How does a small protein hold on to a surface crowded with positive charge? Our site is rich in arginine and lysine, flexible side chains that are comfortable in water, with only a little hydrophobic surface among them. A binder has to repay the cost of displacing that water. The target is a DUF4304 domain-containing protein from Prevotellaceae, and we begin with a minibinder of 84 residues.

Target sequence: MDRKKIAVRVIKEELSGFGFSQNGKEWFLGSDEVVFVLALQKSSFDDCLYFNVGIYIYSLSMITRTPKERECHIRTRLEDLFVHQIGRTPPNLYYTDTDEDFEKSLRILLKQFLCPLLSPLTNISGLKELYRNNVFSKSLISREAREIISNLS

Starting binder: HVHVVKKLKLDDGDYAIVGFYYPITDDQANLLAYNLDYLIEIVRKNPKIRIEIFEGEFYGKDIVAIIVKSDEGKVKVKVKEIKN

Predicted starting complex, target first:
């Protein structure tokens, strides 16, 4: 019934094997260099459920705790990370008629699209490769983060 | 230049006003304003310090977003594309 409850359960089930930690509706996977943040947001204006992604680069800031998604240097919607994958079309979560179709689509999106990107999403070298391959073409990227991830060396 | 200004409702009836020197979709305007929301909160909580500048990239374009407190207590966000 509640798509937020379904999403929380599915995220826990599909991401448990990758070492994510969780705080409320936020999931974190990190290294010494970078933390990847997945956050659920229920819209204040309609029934939409948004899957927000943040990438925090520790060399740009001196915080000692896990960052919130809104504090991240690269910010985007989850589905926008996959717009440049050739030969595969990610499922659209917004055009699912039933909760069963929503759950199935979310599992495919997490397992087949997000999980293969987790290794490069959690270190600077990987972020540079993803940037070069236009993975962040629909992302909001701070100037300081772009200077780091657009540098070929 | 042509400025496109959009009003974006935030929580509790507050608005962010987003403007560009080029056409954008309402979805792009909403996403940008949402991604800048922490800067909006800083401006709202510090009435004596009123201008925050975000420099970065959005949809492959260099942007500068200037967040100012409105004269009527509403927050204004102006975004200018630097490269095109």
């Amino acid at each position: 019934m509640d798509r937020k409850k379904i999403a929380v359960r599915v995220i826990k089930e599909e991401l448990s094997g990758f070492g994510f930690s969780q705080n409320g509706k936020e999931w974190f996977l990190g290294s010494d260099e970078v933390v990847f943040v997945l956050a659920l947001q229920k819209s204040s204006f309609d029934d939409c459920l948004y899957f927000n992604v943040g990438i925090y680069i520790y060399s740009l800031s001196m915080i000692t705790r896990t960052p919130k998604e809104r504090e991240c240097h690269i910010r985007t919607r989850l589905e926008d990370l996959f717009v440049h994958q050739i030969g595969r079309t990610p499922p659209n979560l917004y055009y699912t008629d039933t909760d069963e179709d929503f759950e199935k689509s979310l599992r495919i999106l997490l397992k087949q699209f997000l999980c293969p990107l987790l290794s490069p999403l959690t270190n600077i070298s990987g972020l540079k490769e993803l940037y070069r391959n236009n993975v962040f073409s629909k992302s909001l990227i701070s100037r300081e983060a772009r200077e780091i991830i657009s540098n070929l060396s | 230049h042509v400025h496109v200004v959009k009003k974006l409702k935030l929580d509790d009836g507050d608005y962010a006003i987003v403007g560009f020197y080029y056409p954008i979709t309402d979805d792009q305007a909403n996403l940008l304003a949402y991604n800048l929301d922490y800067l909006i909160e800083i401006v709202r909580k510090n009435p004596k310090i009123r201008i925050e500048i975000f420099e970065g990239e959005f949809y492959g374009k260099d942007i500068v977003a200037i967040i100012v407190k409105s004269d009527e207590g509403k927050v204004k966000v102006k975004v200018k594309e630097i490269k095109n």

Every structure and outcome here reflects how a prediction model sees the interface, and none comes from an experiment.

At the outset, the binder's third strand runs alongside the target's Leu140 to Arg143 and pairs with that stretch through backbone hydrogen bonds. Each mutant is made from the best design so far and compared with it.

We start with Y59S, in the loop after that strand, where the binder's Tyr59 rests against the target's Lys138. The modelled interface deteriorates. The mutant has no reliable placement on the target, perhaps because serine is too short to cover the lysine's hydrocarbon stem as a ring can.

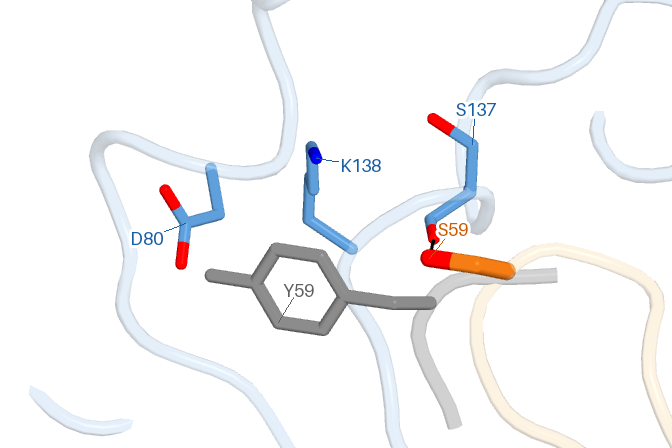
Y59S near the target's Asp80, Ser137 and Lys138, with the old side chain gray, the new one orange and target residues blue, as in all the close-ups. Throughout, dashed lines are the polar contacts of just the one model drawn; the text goes by what most predictions agree on, which may be fewer bonds.

Next come four substitutions together: K9Y, L31I, N35D and F58L. The binder's Lys9 touches the target's Phe45 and its Phe58 touches Leu140, while Leu31 and Asn35, in the helix, have no steady partners. Here the modelled interface deteriorates sharply, and no convincing complex emerges. Shrinking the cover over Leu140 could contribute, but we cannot single out a cause.

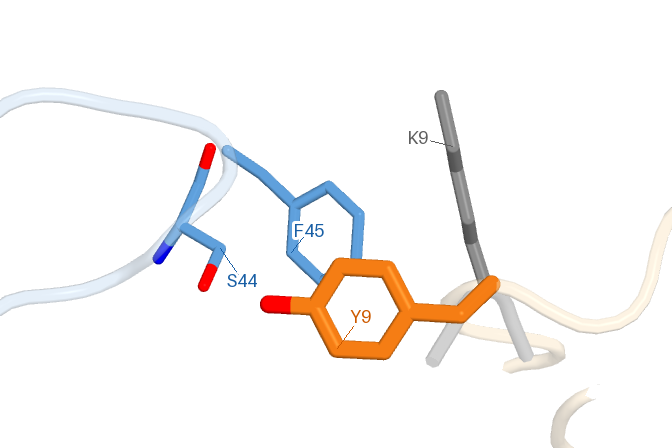
K9Y, overlaid on the earlier pose, beside the target's Ser44 and Phe45.

Now consider D37S, F54Y, E57R and Y59S. Asp37 makes no lasting contact, Phe54 lies across the target's Leu140, Ile141 and Ser142, and Tyr59 meets Lys138. Glu57 pairs its backbone with the target's Ile141, hydrogen-bonds to Tyr131 and forms a salt bridge with Arg146. The result is a large deterioration, with no dependable pose. An arginine facing Arg146 would turn attraction into repulsion, although the mutant also includes Y59S, which is harmful by itself.

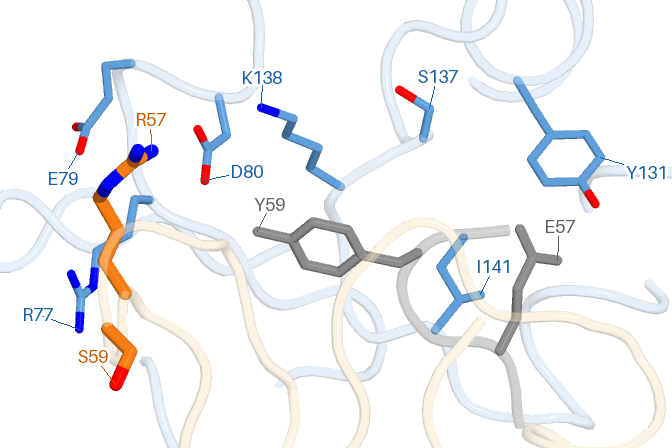
E57R and Y59S, overlaid on the earlier pose, with target residues including Asp80, Tyr131, Lys138 and Ile141.

E55F changes a glutamate that holds the target's Arg143 through a backbone hydrogen bond, close packing and a salt bridge. The modelled interface deteriorates, leaving the binder's position uncertain. Phenylalanine keeps the backbone groups and could in principle stack against arginine, so the missing negative charge is the likely problem.

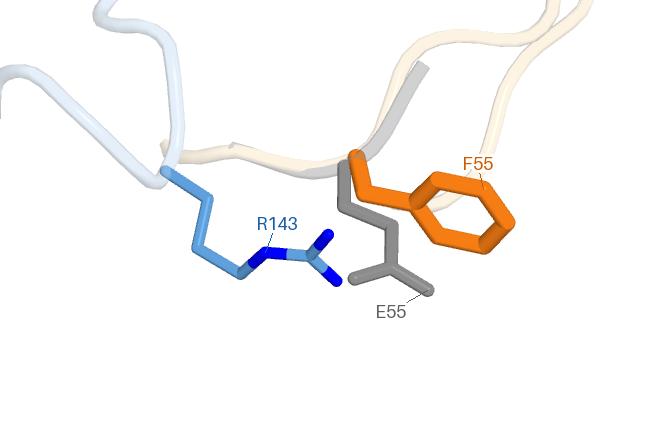
E55F beside the target's Arg143.

With E57V we change only the glutamate that engages the target's Tyr131, Ile141 and Arg146. The modelled interface deteriorates badly, and the binder finds no settled position. Valine generally suits a strand, but it offers neither a side-chain hydrogen bond nor a charge. Both replacements at this position remove the carboxylate, which suggests that this group matters.

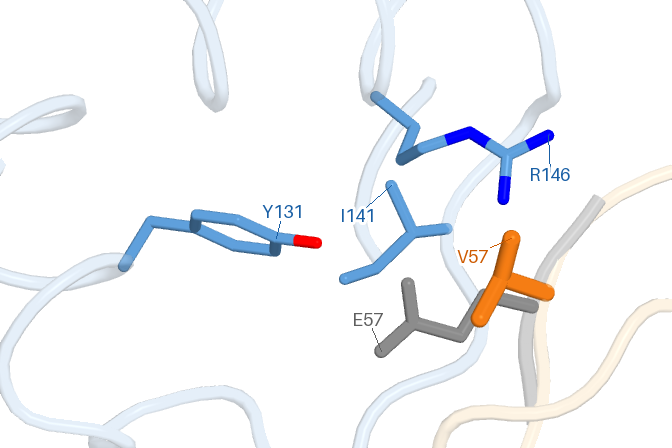
E57V with the target's Tyr131, Ile141 and Arg146.

R44K swaps one positive residue for another in the binder's helix, at a position with no steady contact. The modelled interface improves, and this becomes the best design so far. Lys44 has no regular partner either. Elsewhere, the binder's Asp11 gains a hydrogen bond to the backbone of the target's Ser44, and its Lys74 meets Phe45. The contacts do not explain how the substitution brings this about.

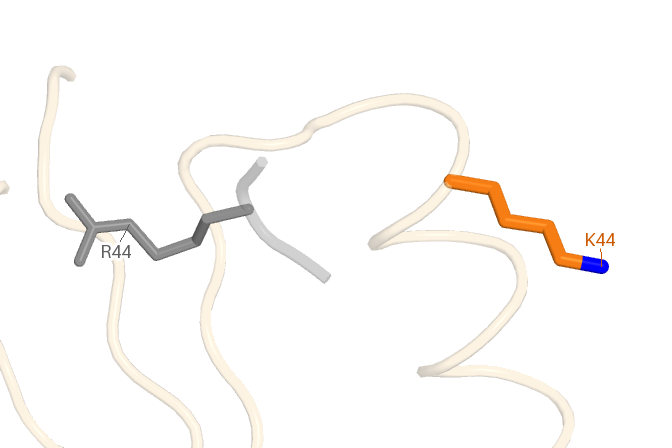
R44K, with the old binder overlaid on the new pose and no target residue near enough to draw.

Keeping Lys44, we add K9M, E52H, G56R and Y59M. Lys9 and Tyr59 touch the target's Phe45 and Lys138, Glu52 has a salt bridge to Arg75, and Gly56 just grazes Ile141 to Arg143. A steep deterioration follows, with no trustworthy placement. Putting a bulky cation beside the paired strands and Arg143 may be costly, but any of the four could be involved.

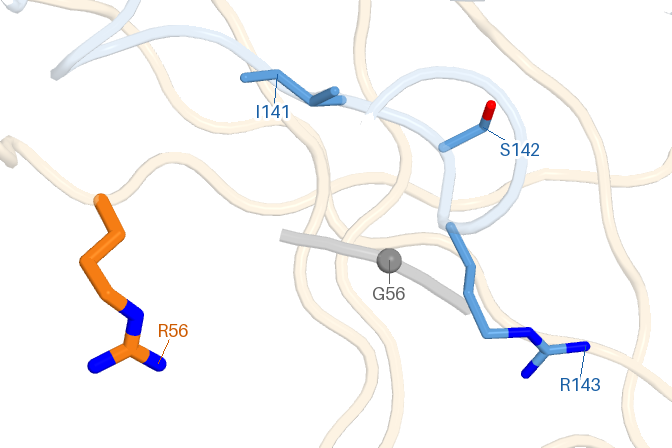
G56R, overlaid on the earlier pose, next to the target's Ile141, Ser142 and Arg143.

D11P alters a binder loop residue that nestles against the target's Ser43, Ser44 and Phe45, with hydrogen bonds to both serines. The modelled interface deteriorates. Pro11 makes no lasting contact and the binder shifts, losing the contact of its Lys9 with Phe45 and those of its Lys69 and Asp71 with Arg70. Proline lacks a polar side chain and restricts the backbone, so it probably undoes the loop's hold in this pose.

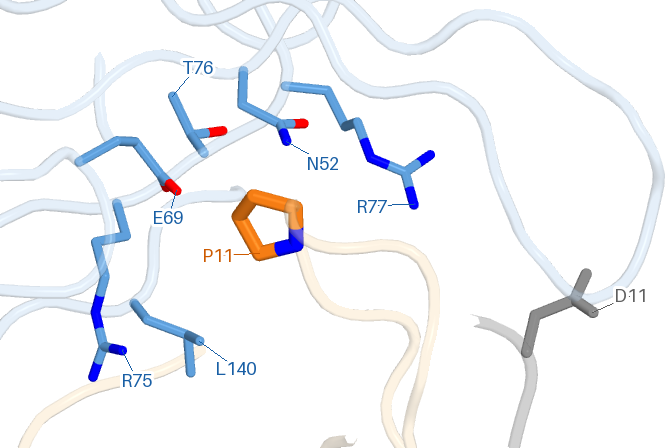
D11P, with the old binder overlaid on the new pose, and target residues including Asn52, Glu69, Arg75 and Leu140.

F54M replaces the ring that lies over the target's Leu140, Ile141 and Ser142. The modelled interface deteriorates severely, and no clear binding mode remains. Methionine is also hydrophobic, so greasiness alone seems insufficient. A flat, rigid ring may fit this patch better than a flexible chain.

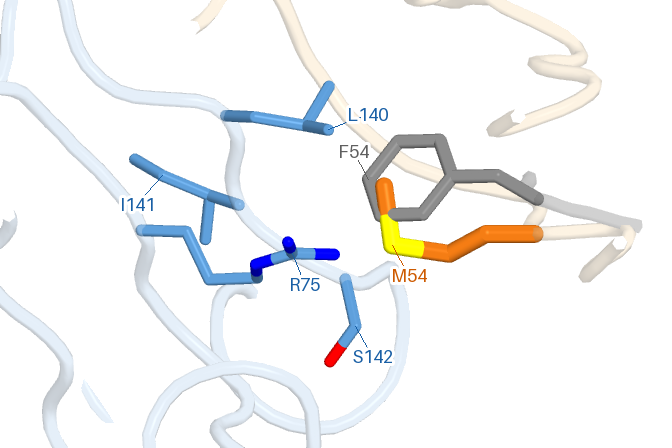
F54M with the target's Arg75, Leu140, Ile141 and Ser142.

N35Y takes us to the helix, where the binder's Asn35 has no steady partner. The modelled interface improves greatly, giving a new best design so far. Tyr35 lies against the target's Arg75 and Leu140, hydrogen-bonds to Arg75 through its own backbone, and reaches the backbone of Arg77 with its hydroxyl.

The pose shifts as well. The binder's Tyr34 now touches Gln41 and hydrogen-bonds to Asn52, its Tyr38 meets Arg70, and its Asp11 lets go of Ser43, Ser44 and Phe45. Tyrosine's mix of a broad ring and a polar tip plausibly anchors the helix and brings its neighbours into play.

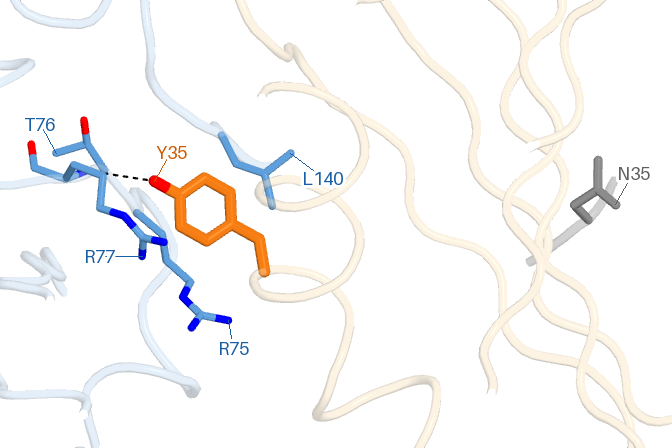
N35Y, with the old binder overlaid on the new pose, among the target's Arg75, Thr76, Arg77 and Leu140.

On that background come V4K, G19E, E52L and F54Y. In this pose Val4, Gly19 and Glu52 have no regular contacts, while Phe54 covers the target's Leu140 and Ser142. The modelled interface improves, and all four are carried forward. Tyr54 keeps that packing and adds a hydrogen bond to the backbone of Ser142, while the other three still lack partners. The binder's Asp11 gains a salt bridge with Arg70 and its Leu32 reaches Leu140, though Tyr59 loses a backbone hydrogen bond with Ser139. This mutant alone cannot tell us which substitution helps.

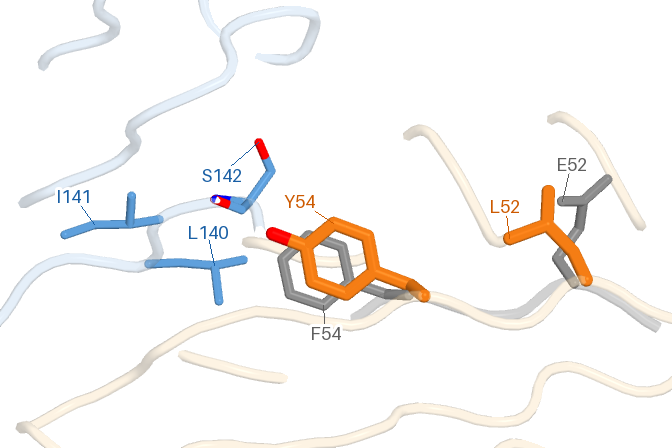
F54Y and E52L, with the target's Leu140, Ile141 and Ser142.

Y54R then replaces that tyrosine, with its packing on the target's Leu140 and Ser142 and its hydrogen bond. We see a large deterioration and no credible pose. As with methionine, the ring is gone, and arginine also brings positive charge near the target's Arg143, which probably adds to the penalty.

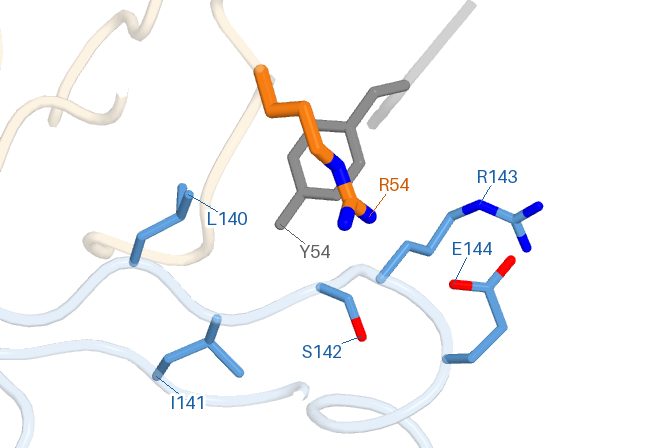
Y54R, overlaid on the earlier pose, along the target's Leu140 to Glu144.

Take D11T, Y35F, Y54H and Y59L together. Asp11 pairs with the target's Arg70, Tyr35 sits among Arg75, Thr76, Arg77 and Leu140, Tyr54 covers Leu140 and Ser142, and Tyr59 touches Lys138. The modelled interface deteriorates heavily, and the binder's placement becomes unreliable. Several contacts are disturbed at once, so this does not establish that Tyr35 needs its hydroxyl.

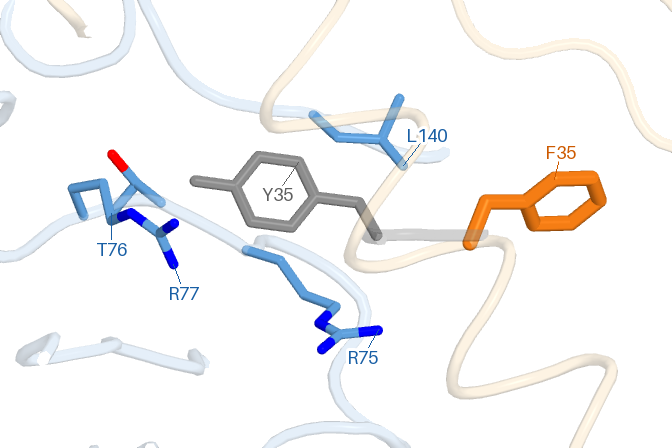
Y35F, overlaid on the earlier pose, with the target's Arg75, Thr76, Arg77 and Leu140.

Y54F removes only the hydroxyl that bonds to the backbone of the target's Ser142. The modelled interface is essentially unchanged, and we keep Tyr54. Phenylalanine still covers Leu140 and Ser142, so the ring appears to do the work. The earlier gain from four substitutions is therefore unlikely to rest on that hydrogen bond alone.

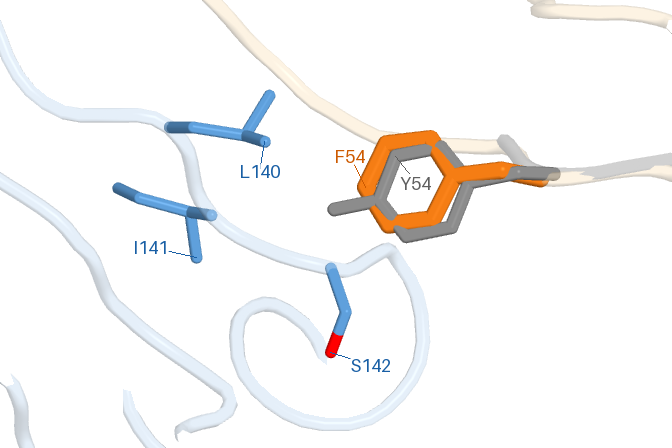
Y54F against the target's Leu140, Ile141 and Ser142.

Another mutant combines D11Y, L32F, D37E and Y38F. Asp11 and Asp37 form salt bridges with the target's Arg70 and Arg75, Leu32 touches Leu140, and Tyr38 lies against Arg70 and Glu71. The modelled interface holds level, and the mutant is not adopted. Both phenylalanines preserve the packing, but Tyr11 and Glu37 lose their partners. The binder's Glu41 picks up Arg70, Tyr59 regains its bond with Ser139, and Tyr35 moves its hydrogen bond from the backbone of Arg77 to that of Thr76. These gains may offset the losses.

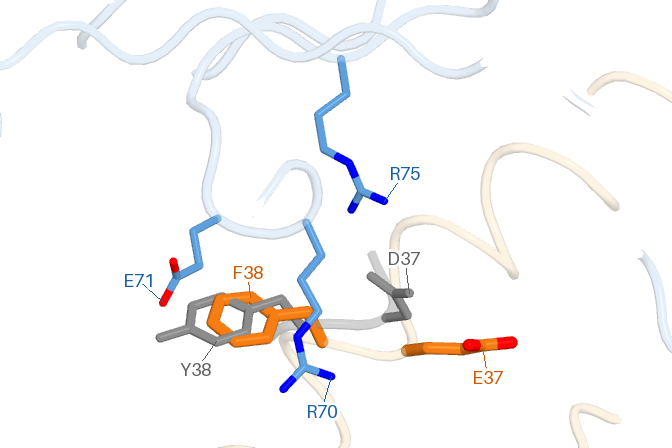
Y38F and D37E near the target's Arg70, Glu71 and Arg75.

Now we have H1M, D37K, Y54F and K78S. His1 and Lys78 have no steady contacts, Asp37 pairs with the target's Arg75, and Tyr54 engages Leu140 and Ser142. There is no appreciable change, so the best design so far stands. Phe54 keeps its packing, while the other new residues lack partners. The binder's Asp11 and Leu32 lose their contacts, but its Tyr34 gains a hydrogen bond to Glu69 and Tyr35 one to the backbone of Thr76. Such peripheral contacts seem interchangeable.

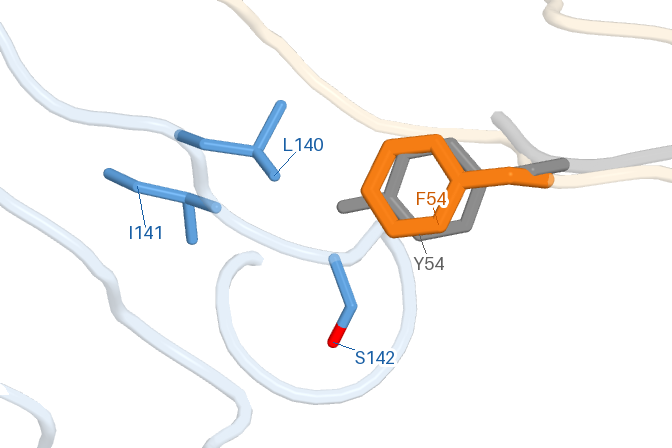
Y54F in this mutant, beside the target's Leu140, Ile141 and Ser142.

Y38D puts a small acid in place of the ring that touches the target's Arg70 and Glu71. The modelled interface stays much the same, and Tyr38 is retained. Aspartate still touches both residues and adds a salt bridge to Arg70, which may compensate for its smaller surface.

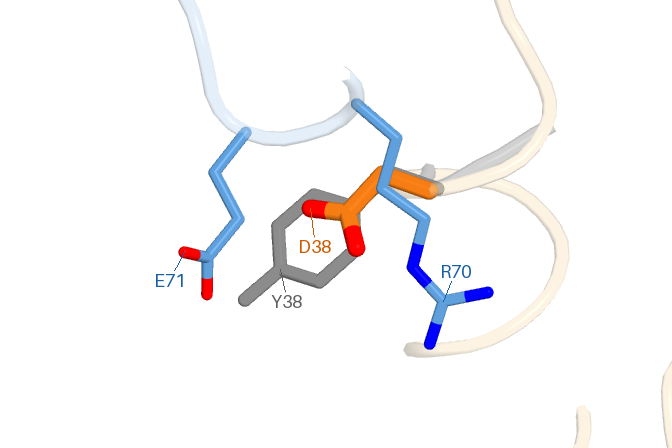
Y38D with the target's Arg70 and Glu71.

D37K, on its own, reverses the charge of the residue paired with the target's Arg75. The modelled interface neither improves nor deteriorates noticeably, and Asp37 stays. Lys37 has no steady contact, and the salt bridge from the binder's Asp11 to Arg70 disappears too. These ion pairs evidently contribute little in this pose, perhaps because water competes well for them.

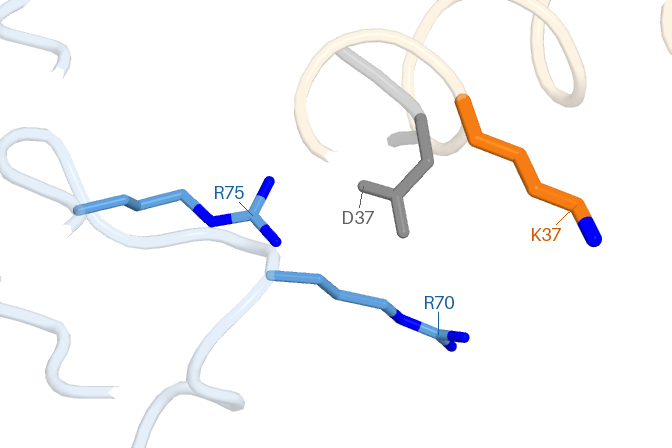
D37K near the target's Arg70 and Arg75.

The best design overall thus carries R44K, N35Y, V4K, G19E, E52L and F54Y. Its modelled interface is much improved over the start and is predicted with confidence, although actual binding is untested.

Final binder: HVHKVKKLKLDDGDYAIVEFYYPITDDQANLLAYYLDYLIEIVKKNPKIRILIYEGEFYGKDIVAIIVKSDEGKVKVKVKEIKN

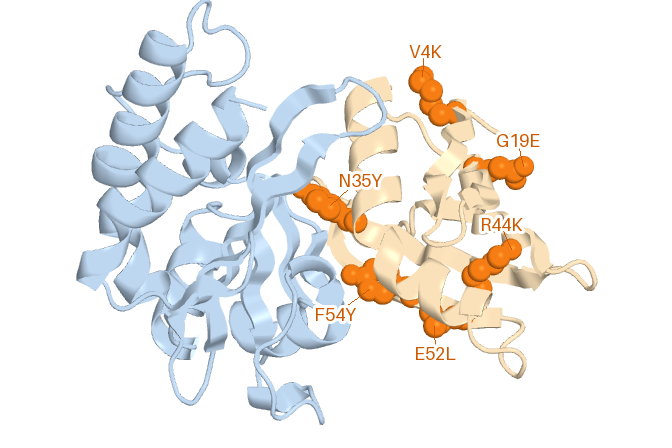
The whole final complex, with the target pale blue, the binder pale orange and side chains that differ from the start as orange spheres.

So what does this target want? The predictions favor a binder strand that pairs with the target's Ile141 and Arg143, carrying glutamates at binder positions 55 and 57 to meet Arg143, Arg146 and Tyr131. They favor phenylalanine or tyrosine at position 54, over the target's Leu140 and Ser142, and a tyrosine rather than a small serine at 59, against Lys138. In the binder's helix, they favor tyrosine at 35, between the target's Arg75 and Leu140 and within reach of backbone hydrogen bonds. Lysine at 44 also helps, for reasons the contacts leave open.

Once the helix is engaged, binder positions 11, 37 and 38 tolerate quite different side chains, so not every salt bridge needs protecting. What the predictions discourage is giving up the acids at 55 and 57, replacing the ring at 54 with a flexible or positive chain and, in the earlier pose at least, putting proline at 11.